The target is a Peptidase S24/S26A/S26B/S26C domain-containing protein from a Gammaproteobacteria bacterium: MQKDFDKGGCEARAPYVLMVQGDIMEPEFQDGAVIIVDPALPHTHGAYVVADYEGETYFRLFELRDNQMWLVATNKKHVDIEIISQLEVRGVVTQQARSRKLGIKKARHYIKGYEESIAEKEN

The starting design is a 65-residue minibinder: QNYEYFTEENLFERIGITDEQYDILIDLIREYFRKNPGKFMPLPIDLKEFKDFEEIKSYLESLIQ

A model of the two together, with the target as the first chain:
Amino acid sequence: MQKDFDKGGCEARAPYVLMVQGDIMEPEFQDGAVIIVDPALPHTHGAYVVADYEGETYFRLFELRDNQMWLVATNKKHVDIEIISQLEVRGVVTQQARSRKLGIKKARHYIKGYEESIAEKEN
Amino acid sequence: QNYEYFTEENLFERIGITDEQYDILIDLIREYFRKNPGKFMPLPIDLKEFKDFEEIKSYLESLIQ
């Protein structure tokens, strides 16, 4: 099998596209949502992240609670995961693509860096 | 710091496609992930390499079959 992701690998700071699976991050991210993940951005409190923890890959909200890291499910039917061992963040979600099927009329932009996040909150 | 490449444009906006064409591309991305199951299957897309709808459609189709 030949897999040529060297362009993506050589451009490791370039965003990647992923599809959301399941309802764990509803209502903001529905099953089948297409998201853009930037592996070059630092994860901060309130960022949506894709991360590896204890052999599993997660798409969650990253939170700091009393100096403790958490992977938070925004759909409260699911439990949050307290991070007590190594966390490997693959990247920060910067965009959810618009999708007529999911009722998302405009692309949604998330924290892409400190400057944009700060400006949005000050408004 | 120059992080604007990943946030300057909505997905596929640079290639100037219709809403119908956009829906086709999104559905192809979803089909890719359905056919490539696993814990984490990123799809690297270099939007600057594609000039129009037909090029990226053909690329996505080649990844699926």

The site combines a largely hydrophobic stretch of target strands, including Y16 to M19 and V34, with a basic patch at R98, R100 and K101. The binder's second helix spans both, with a loop and the first helix on either side. All structures and outcomes here are computed, and none is measured in an experiment.

Problem: Binder I29, in the second helix, packs against target V17 and V34. Is I to P at position 29 predicted to make a better, worse or equivalent binder?

Solution: A far worse one, with no reliable pose. Proline lacks the backbone NH a helix needs, so it probably distorts this one.

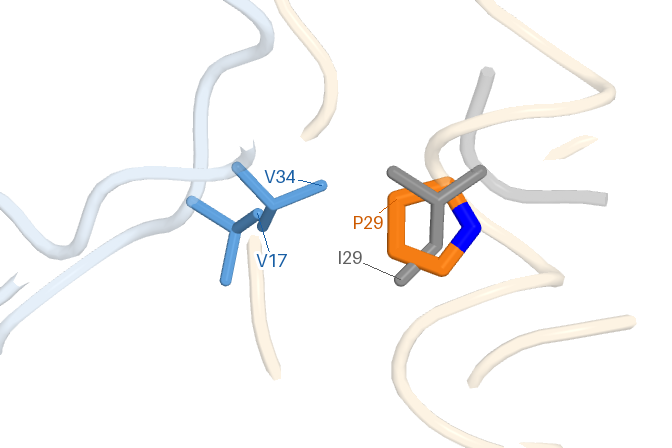
I to P at binder position 29 beside target V17 and V34, with the old side chain gray, the new one orange and target residues blue. Only one of the repeated predictions is pictured each time, with dashes for its possible hydrogen bonds; only those that persist from model to model count as bonds in the text.

Problem: Binder N10 touches target A107 and H109, loop residue K39 makes no steady contact, and F40 rests on target L18, V50 and T57. Do N to R at position 10, K to S at 39 and F to Q at 40 improve binding, or are they a liability?

Solution: They are a large predicted liability. The pose shifts, R10 pairs with target E122, S39 stays free, and Q40 only grazes target R90. Losing the aromatic packing is a plausible cause, though no edit is isolated.

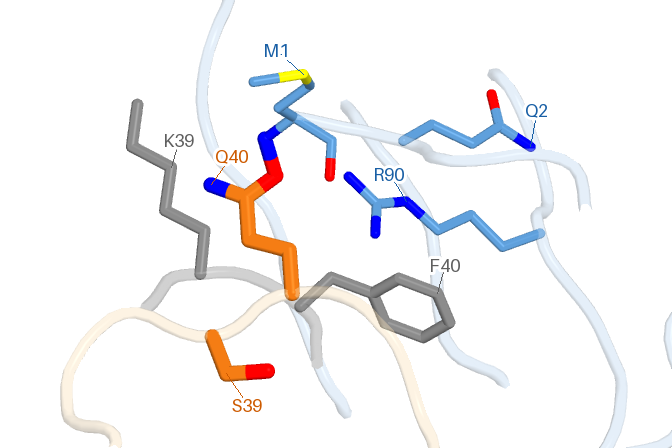
F to Q at 40 and K to S at 39, overlaid on the new pose, with target M1, Q2 and R90.

Problem: Binder N10, in the first helix, packs on target A107 and hydrogen-bonds to H109. What does N to Y at position 10 mean for binding?

Solution: Predicted binding is sharply reduced, and no dependable pose emerges. The rigid ring may fit poorly here, but there are no contacts to confirm that.

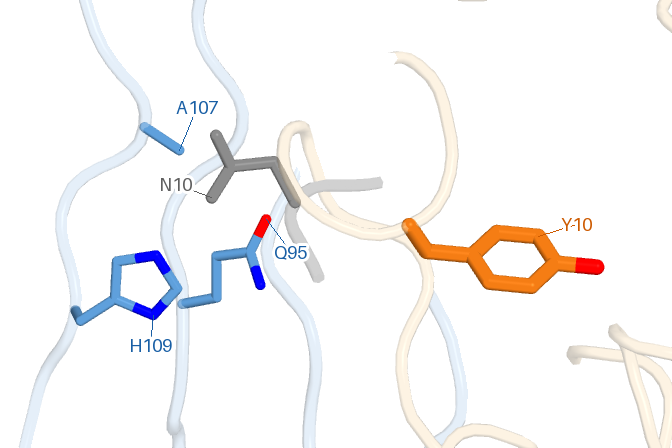
N to Y at 10, overlaid on the earlier pose, with target Q95, A107 and H109.

Problem: Binder I17 has no steady partner, D19 forms a salt bridge with target R98, and R30 touches target M19, G32 and S99. Would a variant with I to V at position 17, D to E at 19 and R to Q at 30 bind less well?

Solution: No, it is predicted to bind better, and it becomes the current lead. In a shifted pose, binder V17 stays free, E19 adds packing and a backbone hydrogen bond to target R98, and Q30 adds packing on target V34. Extra reach at 19 and less positive charge near the basic patch could both help.

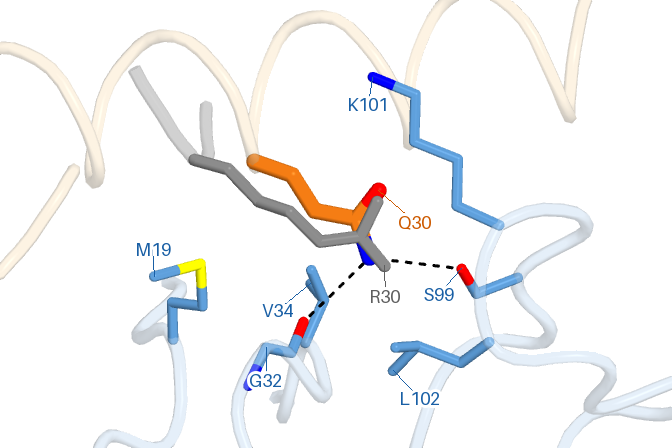
R to Q at 30 with target M19, G32, V34, S99, K101 and L102.

Problem: Binder loop residue P44 only brushes target P15 and Y16. How does P to F at position 44 affect complex formation?

Solution: The complex is predicted to be favoured, making this the current lead. F44 packs against target Y16, probably reaching surface that proline could not.

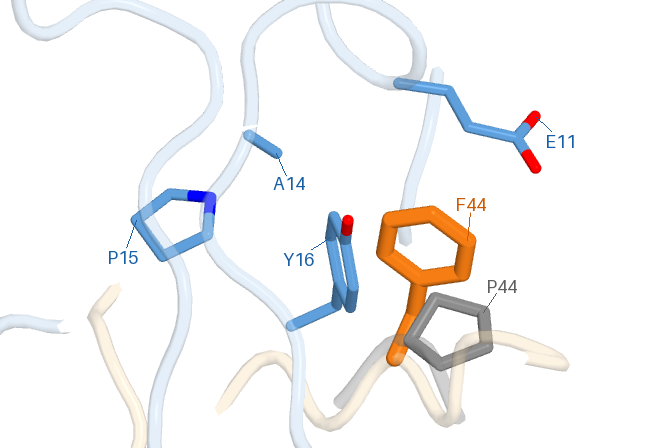
P to F at 44 with target E11, A14, P15 and Y16.

Problem: In the same loop, binder G38 has no steady contact, M41 skims target V17 and L18, and F44 sits on Y16. With G to K at position 38, M to E at 41 and F to K at 44, which way would binding move?

Solution: It is predicted to stay about flat, so the lead stands. K38 and E41 add no contacts, while K44 trades ring packing for a hydrogen bond to the backbone of target E11. Position 44 seems to allow more than one kind of long side chain.

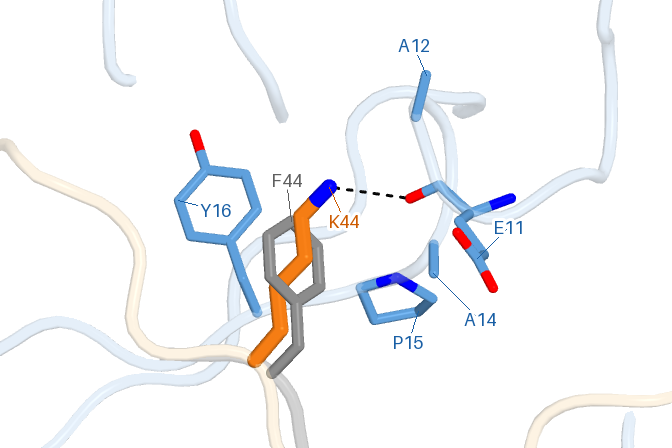
F to K at 44 with target E11, A12, A14, P15 and Y16.

Problem: Binder E19 holds target R98 through packing, a salt bridge and a backbone hydrogen bond. Is E to D at position 19 better, worse or equivalent?

Solution: Worse, by prediction. The pose shifts and D19 keeps only the salt bridge. The charge is unchanged, so glutamate's extra methylene likely matters.

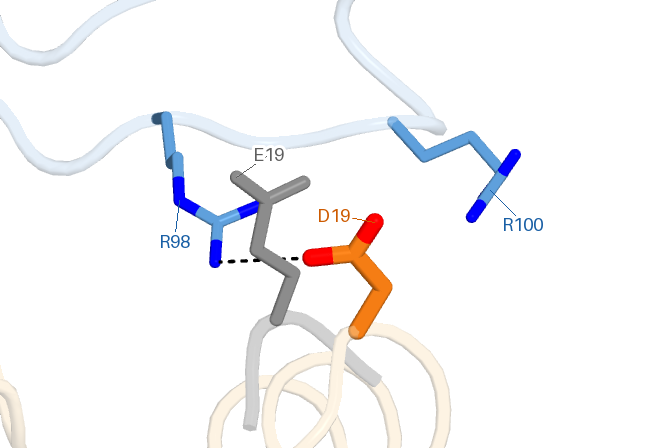
E to D at 19 with target R98 and R100.

Problem: Binder E8, in the first helix, packs on target A107 and makes a backbone hydrogen bond to Q95. Is E to Q at position 8 an improvement or a liability?

Solution: A predicted liability. The binder shifts and Q8 holds no steady contact. The two side chains are similar in shape, suggesting that the negative charge helps seat this helix.

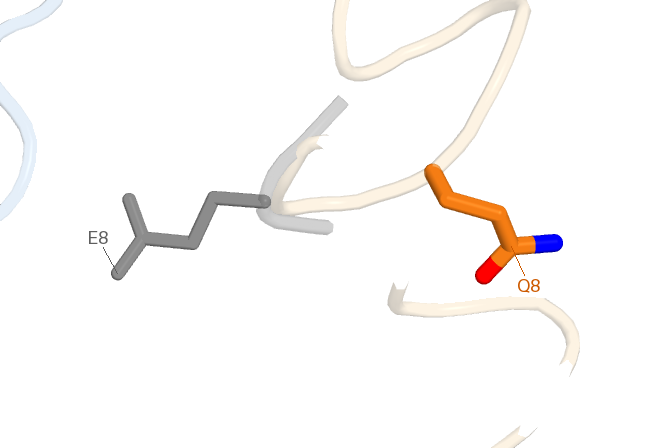
E to Q at 8, with the old binder overlaid on the new pose.

Problem: Binder R14, also in the first helix, has no steady target partner. What follows from R to E at position 14?

Solution: Predicted binding is reduced. E14 has no partner either, but the pose shifts and binder Y3 leaves target A14. Local contacts don't explain the loss.

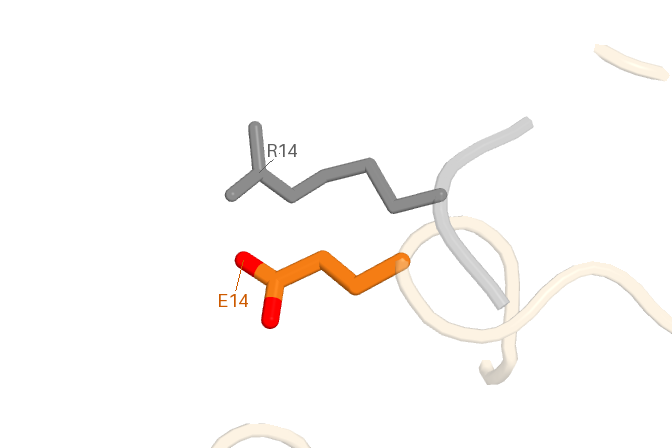
R to E at 14, with the old binder overlaid on the new pose.

Problem: Binder M41 lightly touches target V17 and L18, while binder F50 and Y59 make no steady contact. Would M to T at position 41, F to W at 50 and Y to L at 59 bind less well than the current lead?

Solution: Yes, less well, in the model. T41 grazes only target L18, the other two stay free, and the pose shifts. Altered packing within the binder is one possible cause.

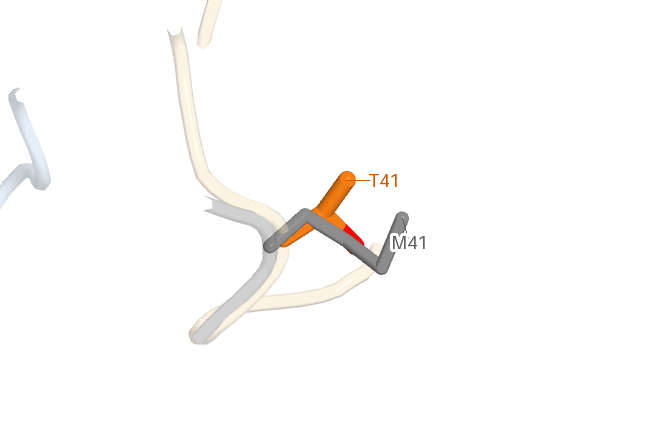
M to T at binder position 41.

Problem: In the current lead, binder N10 hydrogen-bonds to target E122. What does N to R at position 10, on its own, do to complex formation?

Solution: The complex is predicted to be favoured, and this variant becomes the current lead. R10 makes no steady contact, while binder Y22 gains a hydrogen bond to the backbone of target R98. The benefit looks indirect, and this edit's earlier appearance alongside two others was evidently a poor guide to it.

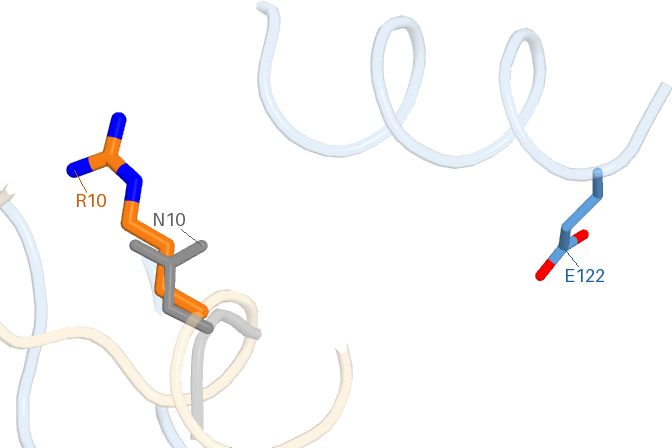
N to R at 10 with target E122.

Problem: Binder Q30 packs on target M19 and V34 and hydrogen-bonds to the backbone of G32. If the current lead acquires Q to E at position 30, where does binding go?

Solution: Steeply downward, the prediction says. In a shifted pose, E30 bonds to target S99 and forms a salt bridge with K101, but loses V34 and G32. Glutamine and arginine can donate a hydrogen bond to a backbone carbonyl, while charged glutamate cannot, which may be the difference.

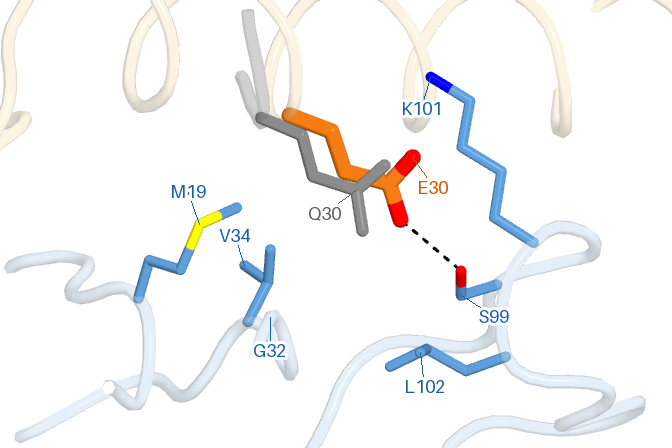
Q to E at 30 with target M19, G32, V34, S99, K101 and L102.

Problem: Binder E8 now bonds to target Q95 and to the backbone of A107, on which it also packs. Is E to K at position 8 better, worse or equivalent?

Solution: It is predicted to be far worse. K8 finds no steady partner, the pose shifts, and binder Y3, Y5 and F6 lose their packing. Lysine cannot accept a hydrogen bond as glutamate does, and its charge probably suits this spot poorly.

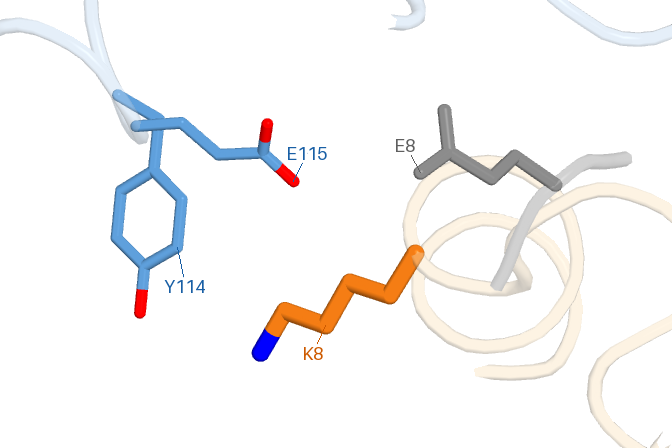
E to K at 8, overlaid on the new pose, with target Y114 and E115.

Problem: Binder E8 holds target Q95 and A107, E9 bonds to Q95 and H109, and Y22 packs on and bonds to R98. Do E to R at position 8, E to D at 9 and Y to G at 22 help or hurt?

Solution: They are predicted to hurt badly. The pose shifts, R8 and D9 keep only glancing contacts, and G22 has none. Charge reversal, shorter reach and a helix-weakening glycine could each contribute.

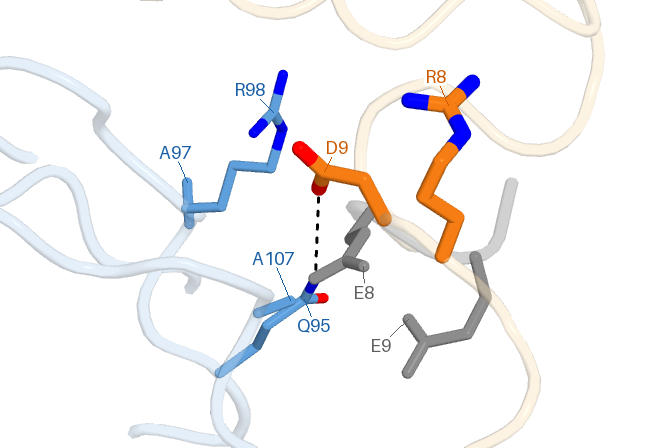
E to D at 9 and E to R at 8, overlaid on the new pose, with target Q95, A97, R98 and A107.

Problem: Binder D27, in the second helix, forms a salt bridge with target R100 and packs on K101. What is the consequence of D to Q at position 27?

Solution: Reduced predicted binding. Q27 keeps neither contact, most likely because a neutral amide is less attracted to the basic patch.

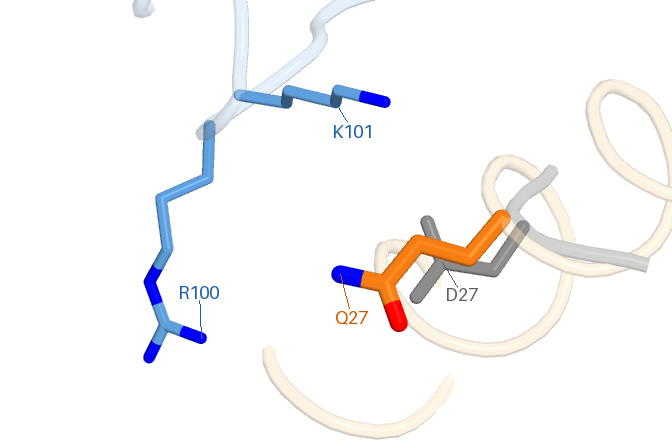
D to Q at 27 with target R100 and K101.

Problem: Binder F6 packs on target V17, D27 meets R100 and K101, and F33 covers target V17, L18 and M19. Would F to Y at position 6, D to E at 27 and F to Y at 33 bind less well?

Solution: Yes, far less well, by prediction. The pose shifts, Y6 moves to target Y114, and Y33 swaps packing on V17 for a bond to its backbone. E27 keeps both partners, so suspicion falls on the added hydroxyls near hydrophobic surface, though neither is tested alone.

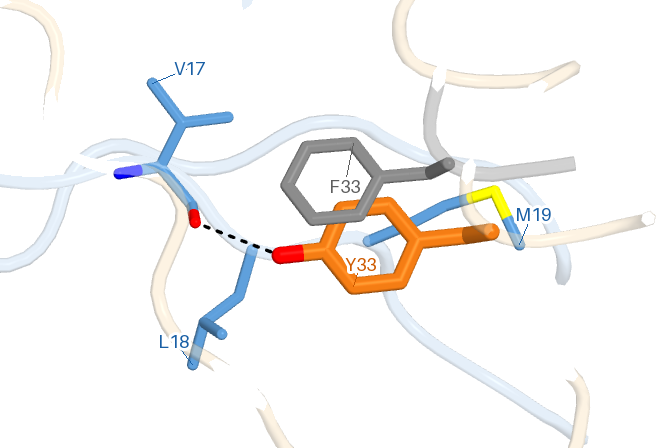
F to Y at 33 with target V17, L18 and M19.

The best design carries N to R at 10, I to V at 17, D to E at 19, R to Q at 30 and P to F at 44. It has a confidently modelled interface and is predicted to bind far better than the start: QNYEYFTEERLFERIGVTEEQYDILIDLIQEYFRKNPGKFMPLFIDLKEFKDFEEIKSYLESLIQ

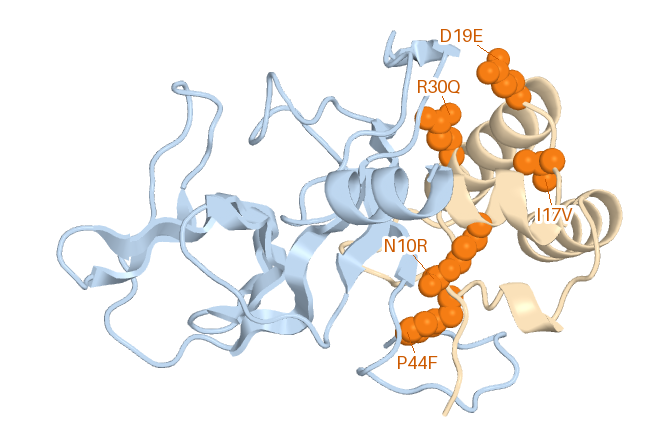
The final complex, with the target pale blue, the binder pale orange and side chains that differ from the start as orange spheres.

The predictions favour a binder that covers the target's strands with hydrophobic side chains and meets its basic patch with acids. Binder F6, I29, F33 and F40 supply much of the packing, the L43 backbone pairs with target V17, and position 44 takes phenylalanine or, apparently, lysine. Binder E19, Y22, D23 and D27 hold target R98, R100 and K101, with glutamate preferred over aspartate at 19. Binder E8 and E9 engage the region around target Q95, while position 30 suits glutamine, which both packs and donates a hydrogen bond.

The predictions disfavour proline at 29, tyrosine at 10, glutamate at 14 or 30, and loss of the acid at 8 or 27. Less certainly, they argue against more polar replacements for the phenylalanines at 6, 33 and 40.